Client: The target is a bacterial protein of the sporadic carbohydrate cluster family TIGR04323, and the binder is a 63-residue minibinder. I want to know which mutations make the binder better against this target, and why. These are the two chains to start from.

Target sequence: MSDVCKLRGYVSSRPFLGERVPQHVQNLVIRDYCGKAGFPYLLSSTEYAMPGCFIILRQLMNELTRGNGIATYSLFMLPKAAYQRLQIYTSIINSGASLHAALEGLSIYTSDDIERVEDLWSVQKIMHLCPQSVIMK
Starting binder sequence: SPRVEPTEEERRELQELLRDLIRENLGDLSPAKVERLVAMNMEPLAGDPVLFRQFMAAVEARK

Predicted starting complex, target first:
């Protein structure tokens, strides 16, 4: 019975995708995800508001133990640069841990999951670019 | 916001725009992956009338 995956929450006050979501809402969404999936939800940590800062995320990654994980509110809270996301995914996978995006209902346990998640980042990039592509020279 | 139901012609034109954008911006992908990404991009458009109209304007601008 002691094999239950436990998740640490990761929330942030910074906007993503043009939206700012209150931290209480972020925690409710993560808690709902954990409850539906049967994960004990541990205390969450809040990232610093400075743009491009992921100090708290990296601290959570350093604290991870095998069989446990981190639950973010949204996939799109992760770094905008693909190489930084790949470092995060790889580090978590190599620790024998998991990464979860509660809003999207996604999880990353293995390298195969990386491609699926990065497809969603590609979709978001296309959705963001189309209105700008109408601007002709 | 209300859901958008594109006409058959609108759907076809949007899918072609998405194929173009995907190929232009995401590198050399297999035909199967291109079609999967097209299908994935159609869902947000149906849920966002403003974004849908912006994409349709891009369709017209490219003609």
């Amino acid at each position: 019975m002691s094999d239950v995956c436990k998740l640490r929450g990761y929330v942030s006050s910074r906007p993503f995708l043009g939206e700012r979501v209150p931290q209480h809402v972020q925690n409710l969404v993560i808690r709902d995800y954990c409850g539906k999936a049967g994960f004990p939800y541990l205390l969450s940590s809040t990232e610093y508001a400075m743009p491009g800062c992921f100090i708290i995320l990296r601290q959570l990654m350093n604290e991870l133990t095998r069989g446990n994980g981190i639950a973010t509110y949204s996939l799109f809270m992760l770094p905008k640069a693909a190489y930084q996301r790949l470092q995060i995914y790889t580090s978590i996978i190599n620790s024998g841990a998991s990464l979860h995006a509660a809003l999207e209902g996604l999880s990353i346990y293995t390298s195969d999951d990386i491609e699926r998640v990065e497809d969603l980042w590609s979709v978001q990039k296309i959705m963001h670019l189309c209105p700008q592509s109408v601007i002709m020279k | 916001s209300p859901r958008v139901e594109p006409t058959e012609e609108e759907r076809r034109e949007l899918q072609e725009l998405l194929r173009d954008l995907i190929r232009e911006n995401l590198g050399d992908l297999s035909p199967a992956k291109v079609e999967r990404l097209v299908a994935m991009n159609m869902e947000p458009l149906a849920g966002d009338p403003v974004l849908f109209r912006q994409f349709m304007a891009a369709v017209e601008a490219r003609k």

How does the starting design sit on the target?

Consultant: It has three helices, but its predicted placement on the target is too uncertain to say which residues touch which. Until a baseline has a placement that can be trusted, old contacts can't be listed. Everything here, structures and effects alike, comes from computer prediction judged at the binding interface, and none of it is measured. Each mutation is compared with the baseline, meaning the best design so far.

Client: Trial 1 is R62→N, near the end of the binder's helix 3. It swaps a long, positively charged side chain for a short, neutral, polar one. R62 has no readable contact beforehand. What happens?

Consultant: The mutation is predicted to be deleterious, so R62 stays. N62 has no dependable contact either, which means the contacts can't explain the result. All that is certain is that a positive charge and much of the side chain's reach are gone.

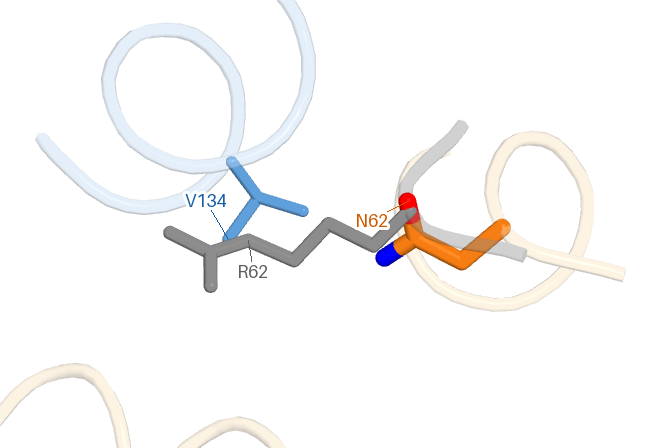
Close-up of R62→N with target residue V134, the old side chain in gray, the new one in orange and the target's residue in blue, and the old binder laid onto the new pose. Here and below, any dashes link polar atoms that lie close in one sampled model; the text counts only contacts that most of the models share.

Client: Trial 2 is L51→F, also in helix 3. Both side chains are nonpolar, but phenylalanine is bulkier and aromatic. Again the old residue's contacts are unknown. Does the extra surface help?

Consultant: It is predicted to impair binding, and L51 remains in the baseline. The placement of F51 is still uncertain, so no particular clash or lost contact can be blamed. Added bulk may be hard to fit here, but that is only a guess.

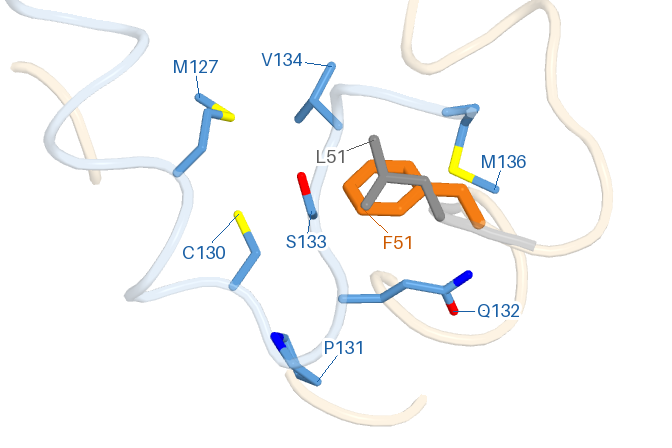
Close-up of L51→F with target residues M127, C130, P131, Q132, S133, V134 and M136.

Client: Trial 3 makes the same kind of exchange in helix 1: L21→F. L21 has no settled contact to report. Is this site any different?

Consultant: No, this mutation is predicted to be deleterious as well. The baseline keeps L21. F21 has no trustworthy contacts, so the prediction says that the larger ring is disfavored without showing why.

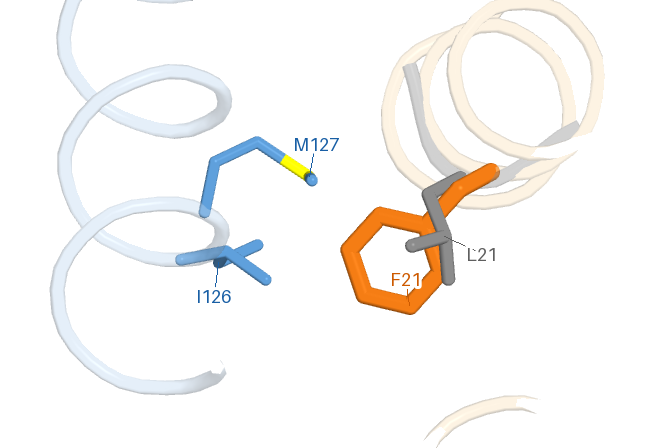
Close-up of L21→F with target residues I126 and M127, the old binder laid onto the new pose.

Client: Trial 4 moves to helix 2 with M40→W. A flexible, nonpolar side chain gives way to the largest aromatic one. M40's partners on the target can't be named yet. What is the effect?

Consultant: M40→W is predicted to diminish binding, and it is not carried forward. W40 doesn't bring a reliable placement with it. The size of tryptophan could be the problem, though no contact confirms that.

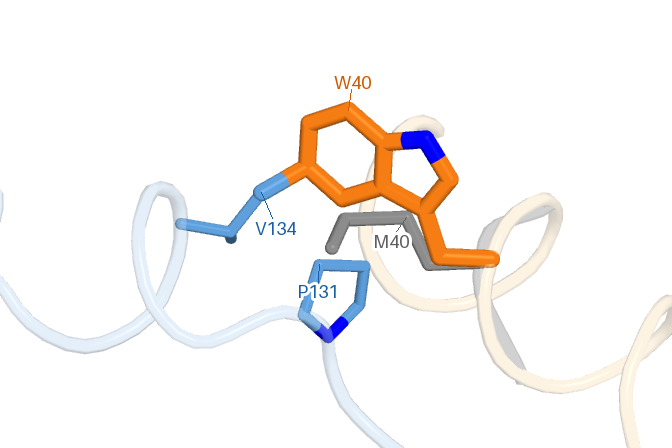
Close-up of M40→W with target residues P131 and V134, the old binder laid onto the new pose.

Client: Trial 5 goes the other way on size, in helix 3: F55→V. A large aromatic ring becomes a small branched side chain, still nonpolar. F55 has no defined contact at this stage. Is smaller better?

Consultant: Not here, as the mutation is predicted to impair binding. F55 stays in place. Valine covers much less nonpolar surface than phenylalanine, which may matter, but V55 has no clear contacts to test the idea against.

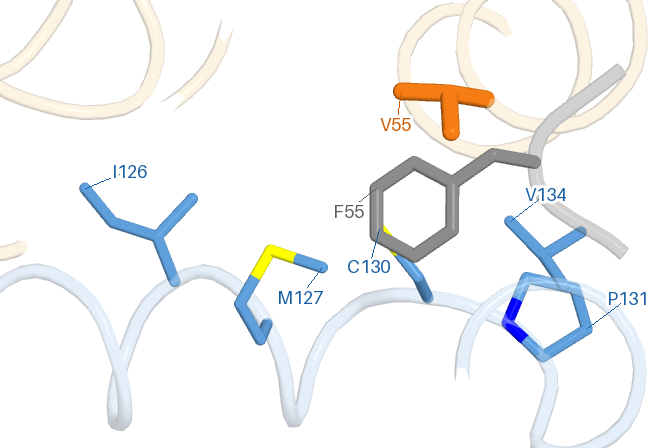
Close-up of F55→V with target residues I126, M127, C130, P131 and V134.

Client: Trial 6 has two mutations at once: N25→W at the end of helix 1 and N41→Q in helix 2. The first replaces a small polar side chain with a big aromatic one. The second only lengthens a polar one. Neither asparagine has a known partner. How does the pair do?

Consultant: Together they are predicted to be deleterious, and both asparagines are kept. W25 and Q41 have no dependable contacts. Because the mutations arrive as a pair, the harm can't be assigned to either.

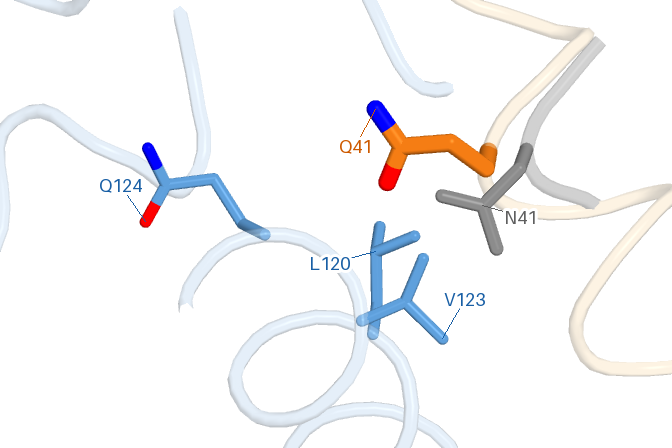
Close-up of N41→Q with target residues L120, V123 and Q124, the old binder laid onto the new pose.

Client: Trial 7 returns to the same two positions with different chemistry: N25→D adds a negative charge, and N41→Y adds an aromatic ring with a hydroxyl. The old contacts are as unclear as before. Does this combination fare differently?

Consultant: It too is predicted to diminish binding, so N25 and N41 remain. The contacts are still unreadable. Two pairs have now failed at these positions, yet neither trial separates position 25 from position 41.

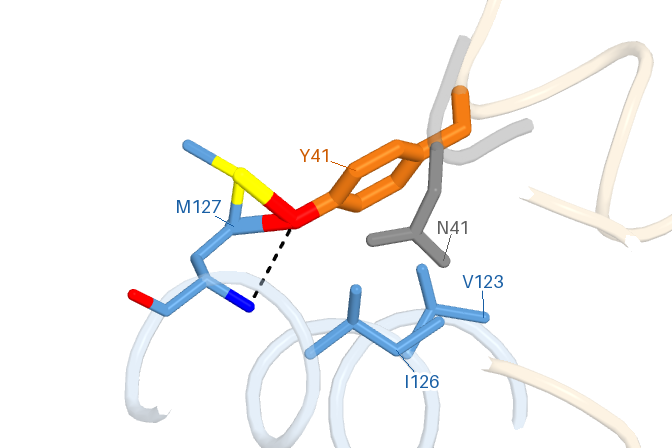
Close-up of N41→Y with target residues V123, I126 and M127.

Client: Trial 8 combines R36→K in helix 2 with A58→M in helix 3. The first keeps a positive charge on a different side chain. The second turns a very small nonpolar residue into a long, flexible one. Neither R36 nor A58 has an identifiable contact. What does the prediction say?

Consultant: The pair is predicted to boost binding by a large margin, and both mutations join the baseline. Contacts can now be read. K36 forms a salt bridge with the target's D119, and M58 rests against the target's C130. Opposite charges attract, and methionine offers more nonpolar surface than alanine, so both contacts make chemical sense. R36 was already positive, however, so charge alone can't account for the gain, and the share due to each mutation is unknown.

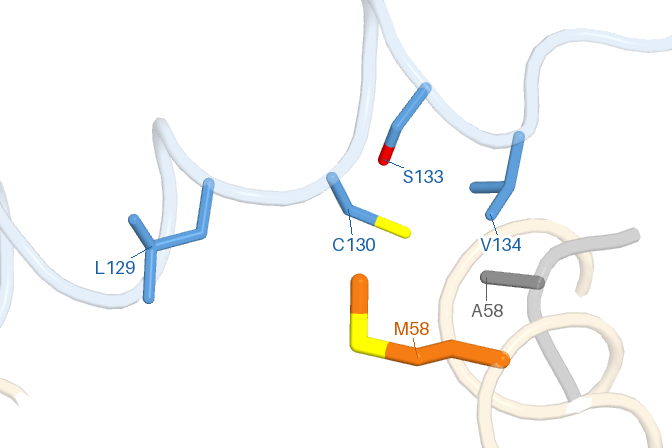
Close-up of A58→M with target residues L129, C130, S133 and V134.

Client: Trial 9 is L37→R, next to K36 in helix 2. In the new baseline, L37 lies against the target's D119 and S122. Arginine would put a positive charge near an acidic residue. Is that a good trade?

Consultant: It is predicted to be strongly deleterious, and L37 is retained. The placement becomes uncertain, and R37 has no reliable contact with D119 or anything else. The likely cost is the loss of leucine's nonpolar packing, which the charge doesn't appear to repay.

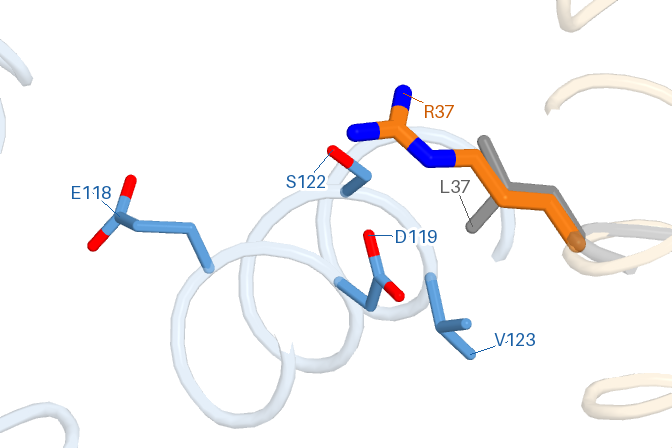
Close-up of L37→R with target residues E118, D119, S122 and V123, the variant laid onto the earlier design's pose.

Client: Trial 10 comes back to position 40 with M40→N. M40 now has visible neighbors on the target: D119, L120 and V123. Asparagine is shorter and polar. Can it hold the site?

Consultant: The prediction is a large loss of binding, so M40 stays. N40 has no dependable contact. A short polar side chain can't offer L120 and V123 the nonpolar surface that methionine does, which is the probable reason.

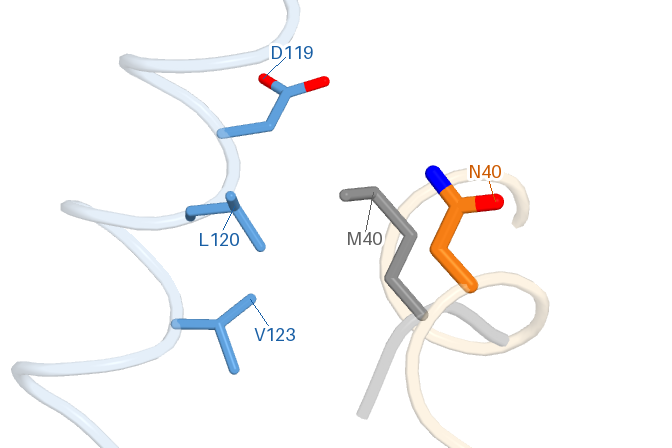
Close-up of M40→N with target residues D119, L120 and V123.

Client: Trial 11 pairs L26→F, in the loop after helix 1, with Q54→S in helix 3. L26 sits against the target's S122, K125 and I126, while Q54 touches C130. One mutation adds an aromatic ring, and the other shortens a polar side chain. What is the combined effect?

Consultant: Together they are predicted to be strongly deleterious, and neither is kept. F26 holds on to all three of L26's neighbors. S54 touches V134 in place of C130, and M58 loses its contact with C130. There are gains too, with N25 against K125 and L51 against C130. The contacts therefore don't clearly explain so large a loss, nor do they show which mutation causes it.

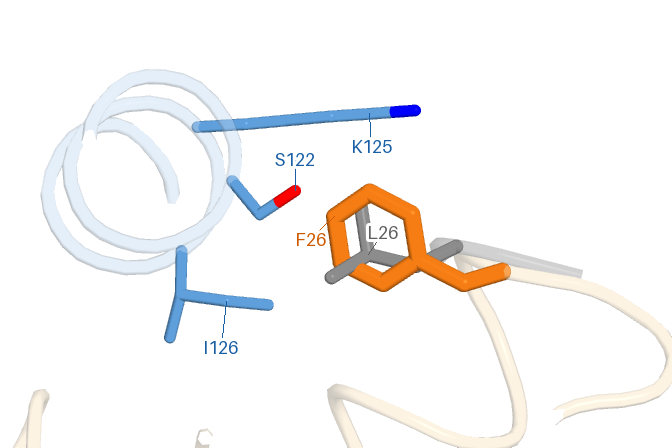
Close-up of L26→F with target residues S122, K125 and I126.

Client: Trial 12 takes position 54 alone: Q54→G. The baseline's Q54 still rests on the target's C130. Glycine removes the side chain altogether. What follows?

Consultant: This mutation is predicted to be beneficial, and G54 enters the baseline. G54 itself only grazes C130 and P131, but its neighbors in helix 3 make new contacts: V50 with I135, L51 with C130, and M58 with P131 instead of C130. Removing the bulk of glutamine may let these nonpolar side chains come closer to the target.

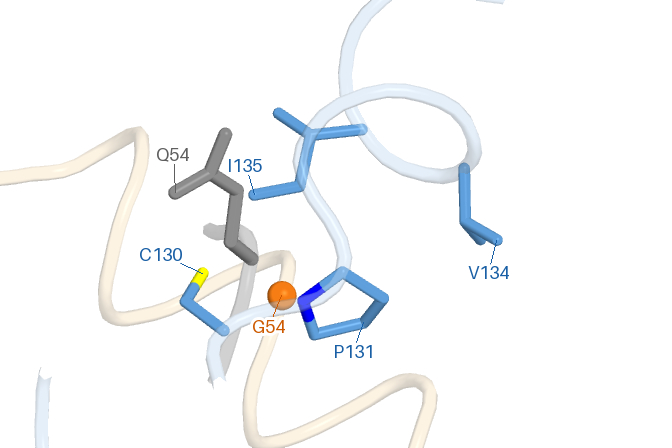
Close-up of Q54→G with target residues C130, P131, V134 and I135.

Client: Trial 13 joins L21→H in helix 1 to R53→M in helix 3. L21 is now seen against the target's I126 and L129, whereas R53 has no lasting contact. Histidine is polar, and methionine gives up arginine's charge. How does the pair turn out?

Consultant: Badly: it is predicted to diminish binding by a wide margin, and the baseline keeps L21 and R53. Neither H21 nor M53 has a trustworthy contact. Polar histidine is a poor match for nonpolar I126 and L129, so it is a plausible culprit, but the trial doesn't isolate it.

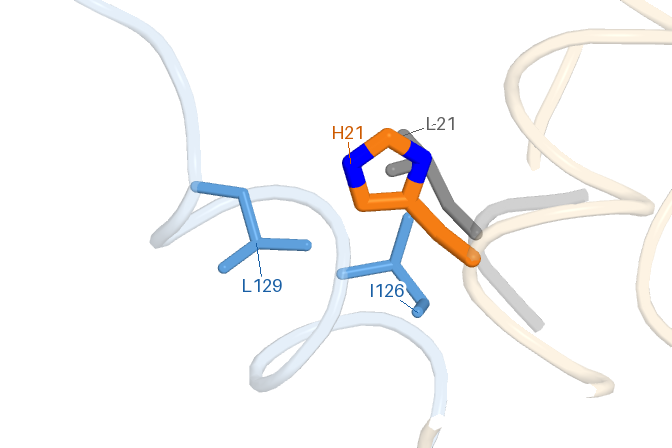
Close-up of L21→H with target residues I126 and L129, the variant laid onto the earlier design's pose.

Client: Trial 14 tests position 53 by itself with R53→K. The positive charge stays, and R53 has no stable partner to lose. Does it change anything?

Consultant: Hardly; the mutation is predicted to be neutral. R53 stays in the baseline. K53 makes only a glancing contact with the target's V134. Keeping the charge at a site with little contact would be expected to change little.

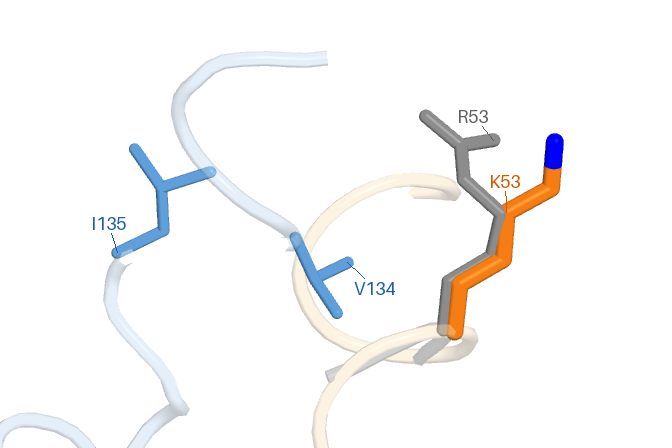
Close-up of R53→K with target residues V134 and I135.

Client: Trial 15 couples L45→V in helix 2 with A57→L in helix 3. L45 lies against the target's M127, and A57 has no consistent contact. One nonpolar side chain shrinks while the other grows. Do they balance out?

Consultant: They don't. The pair is predicted to impair binding severely, and both are dropped. The binder settles in a different pose, with V45 against the target's L103 and L57 still without a steady partner. The swap in bulk may unsettle the original fit, but which of the two mutations moves the binder can't be told.

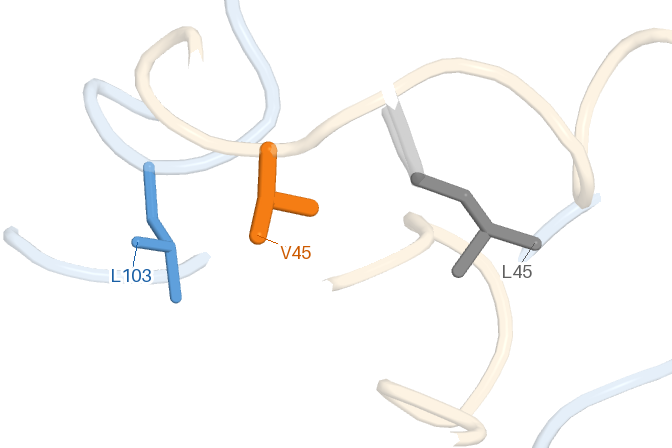
Close-up of L45→V with target residue L103, the old binder laid onto the new pose.

Client: Trial 16 is another change at position 40, M40→I. M40 still meets the target's D119, L120 and V123. Isoleucine is nonpolar too, but shorter and branched. Is being nonpolar enough?

Consultant: Apparently not, since M40→I is predicted to be deleterious, though less so than M40→N. M40 remains. I40 keeps D119 and V123 but loses L120, and nearby L37 loses S122. Methionine's greater length probably helps it reach all three neighbors.

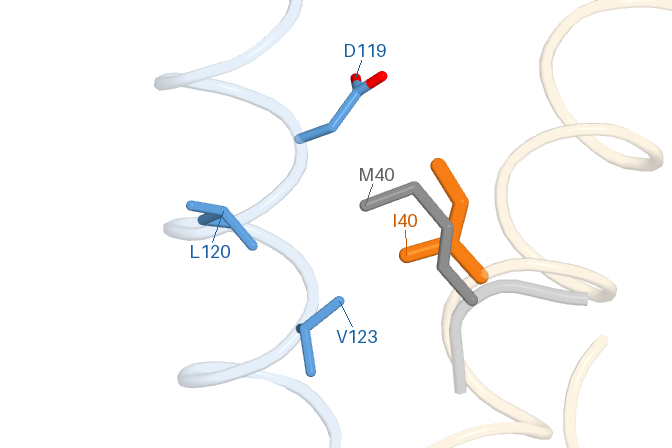
Close-up of M40→I with target residues D119, L120 and V123.

Client: Trial 17 is L37→D. L37 still rests on the target's D119 and S122. This time the incoming charge is negative. What does that do?

Consultant: A large loss is predicted here, and L37 is kept. D37 has no dependable contact. Aspartate lacks leucine's nonpolar surface, and its charge would also repel the target's D119. Both effects probably count against it.

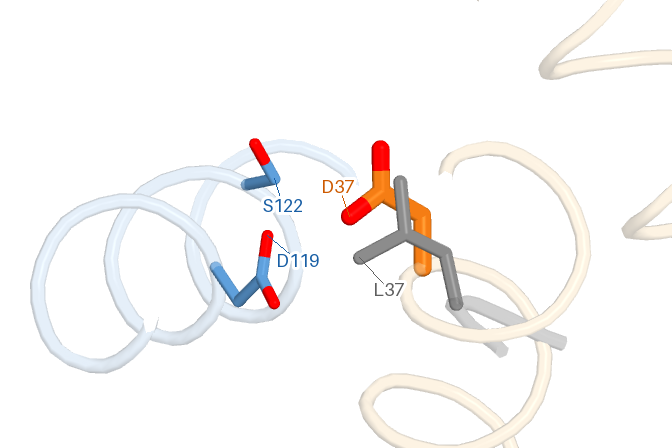
Close-up of L37→D with target residues D119 and S122.

Client: Trial 18 looks at position 57 alone: A57→S in helix 3. A57 has no regular contact with the target. Serine is nearly as small but carries a hydroxyl. Does the prediction shift?

Consultant: Not noticeably; A57→S is predicted to be neutral, and A57 stays. S57 just brushes the target's P131. So small a change at a site with so little contact has little to gain or lose.

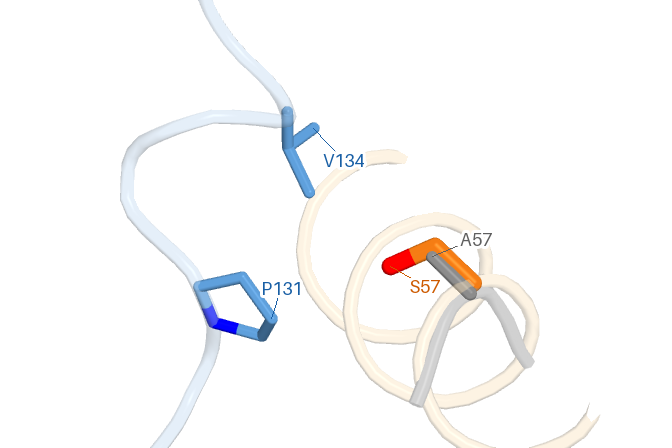
Close-up of A57→S with target residues P131 and V134.

Client: Trial 19 is P44→V in helix 2. P44 sits against the target's M127. Both residues are nonpolar and similar in size. Is there any difference?

Consultant: There is, and it favors valine: the mutation is predicted to improve binding, so V44 joins the baseline. V44 touches M127 just as P44 did. The match between nonpolar side chains is preserved, but the listed contacts don't explain the gain.

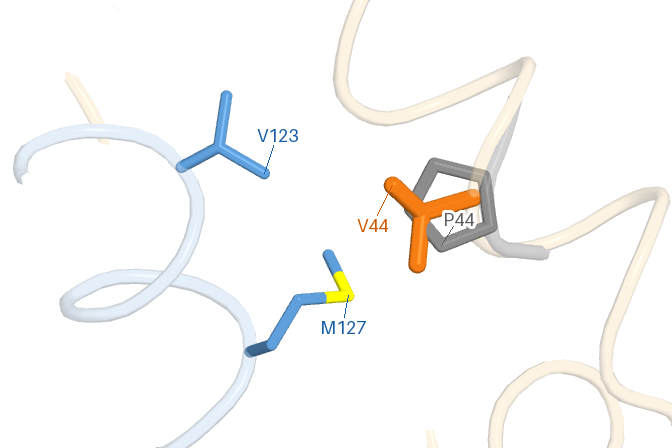
Close-up of P44→V with target residues V123 and M127.

Client: Which design is the best overall, then?

Consultant: The one from trial 19. It carries four mutations from the start: R36→K, P44→V, Q54→G and A58→M. It is predicted to bind far better than the starting design, and its placement on the target is now confident.

Final binder sequence: SPRVEPTEEERRELQELLRDLIRENLGDLSPAKVEKLVAMNMEVLAGDPVLFRGFMAMVEARK

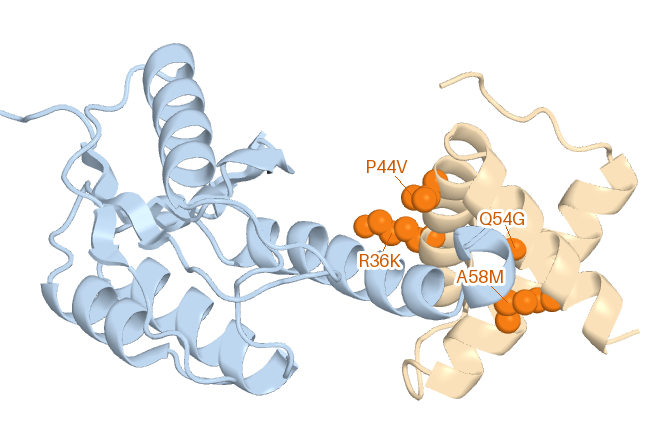
The whole final complex, with the target in pale blue, the binder in pale orange, and the side chains that differ from the start shown as orange spheres.

Client: What does this target want from a binder?

Consultant: Mainly a nonpolar face with positive charge at one edge. In the final design, the center is formed by the binder's L21, I22, L26, M40, N41, V44, L45 and F55, around the target's V123, I126, M127 and neighboring residues. The predictions favor leucine at 21, where phenylalanine does worse and histidine fails alongside another mutation. They favor methionine at 40, where tryptophan, asparagine and isoleucine all do worse. Phenylalanine is preferred to valine at 55. Position 44 takes valine over proline. L45 is best left alone, although its only replacement was tested in a pair.

The charged edge is the target's E115 and D119. K33 forms salt bridges with both, and K36 with D119, so positive side chains suit these two positions. That doesn't extend to position 37, which needs leucine's nonpolar surface: either charge there is predicted to be very costly.

At the other edge, L51, V50 and M58 meet the target's C130, I135 and P131. Nonpolar side chains fit, but bulk isn't always welcome, as L51→F shows. Glycine at 54 is favored over glutamine, perhaps because it leaves its neighbors room.

Some positions remain open. N25 makes a backbone hydrogen bond to the target's K125, and N41 touches V123, I126 and M127, yet both were changed only in pairs, all of them worse. The same doubt covers L26→F. Positions 53 and 57 tolerate the mild changes R53→K and A57→S but offer little gain. What the predictions advise against is putting polar or charged residues into the nonpolar center, or assuming that a larger side chain will bind better.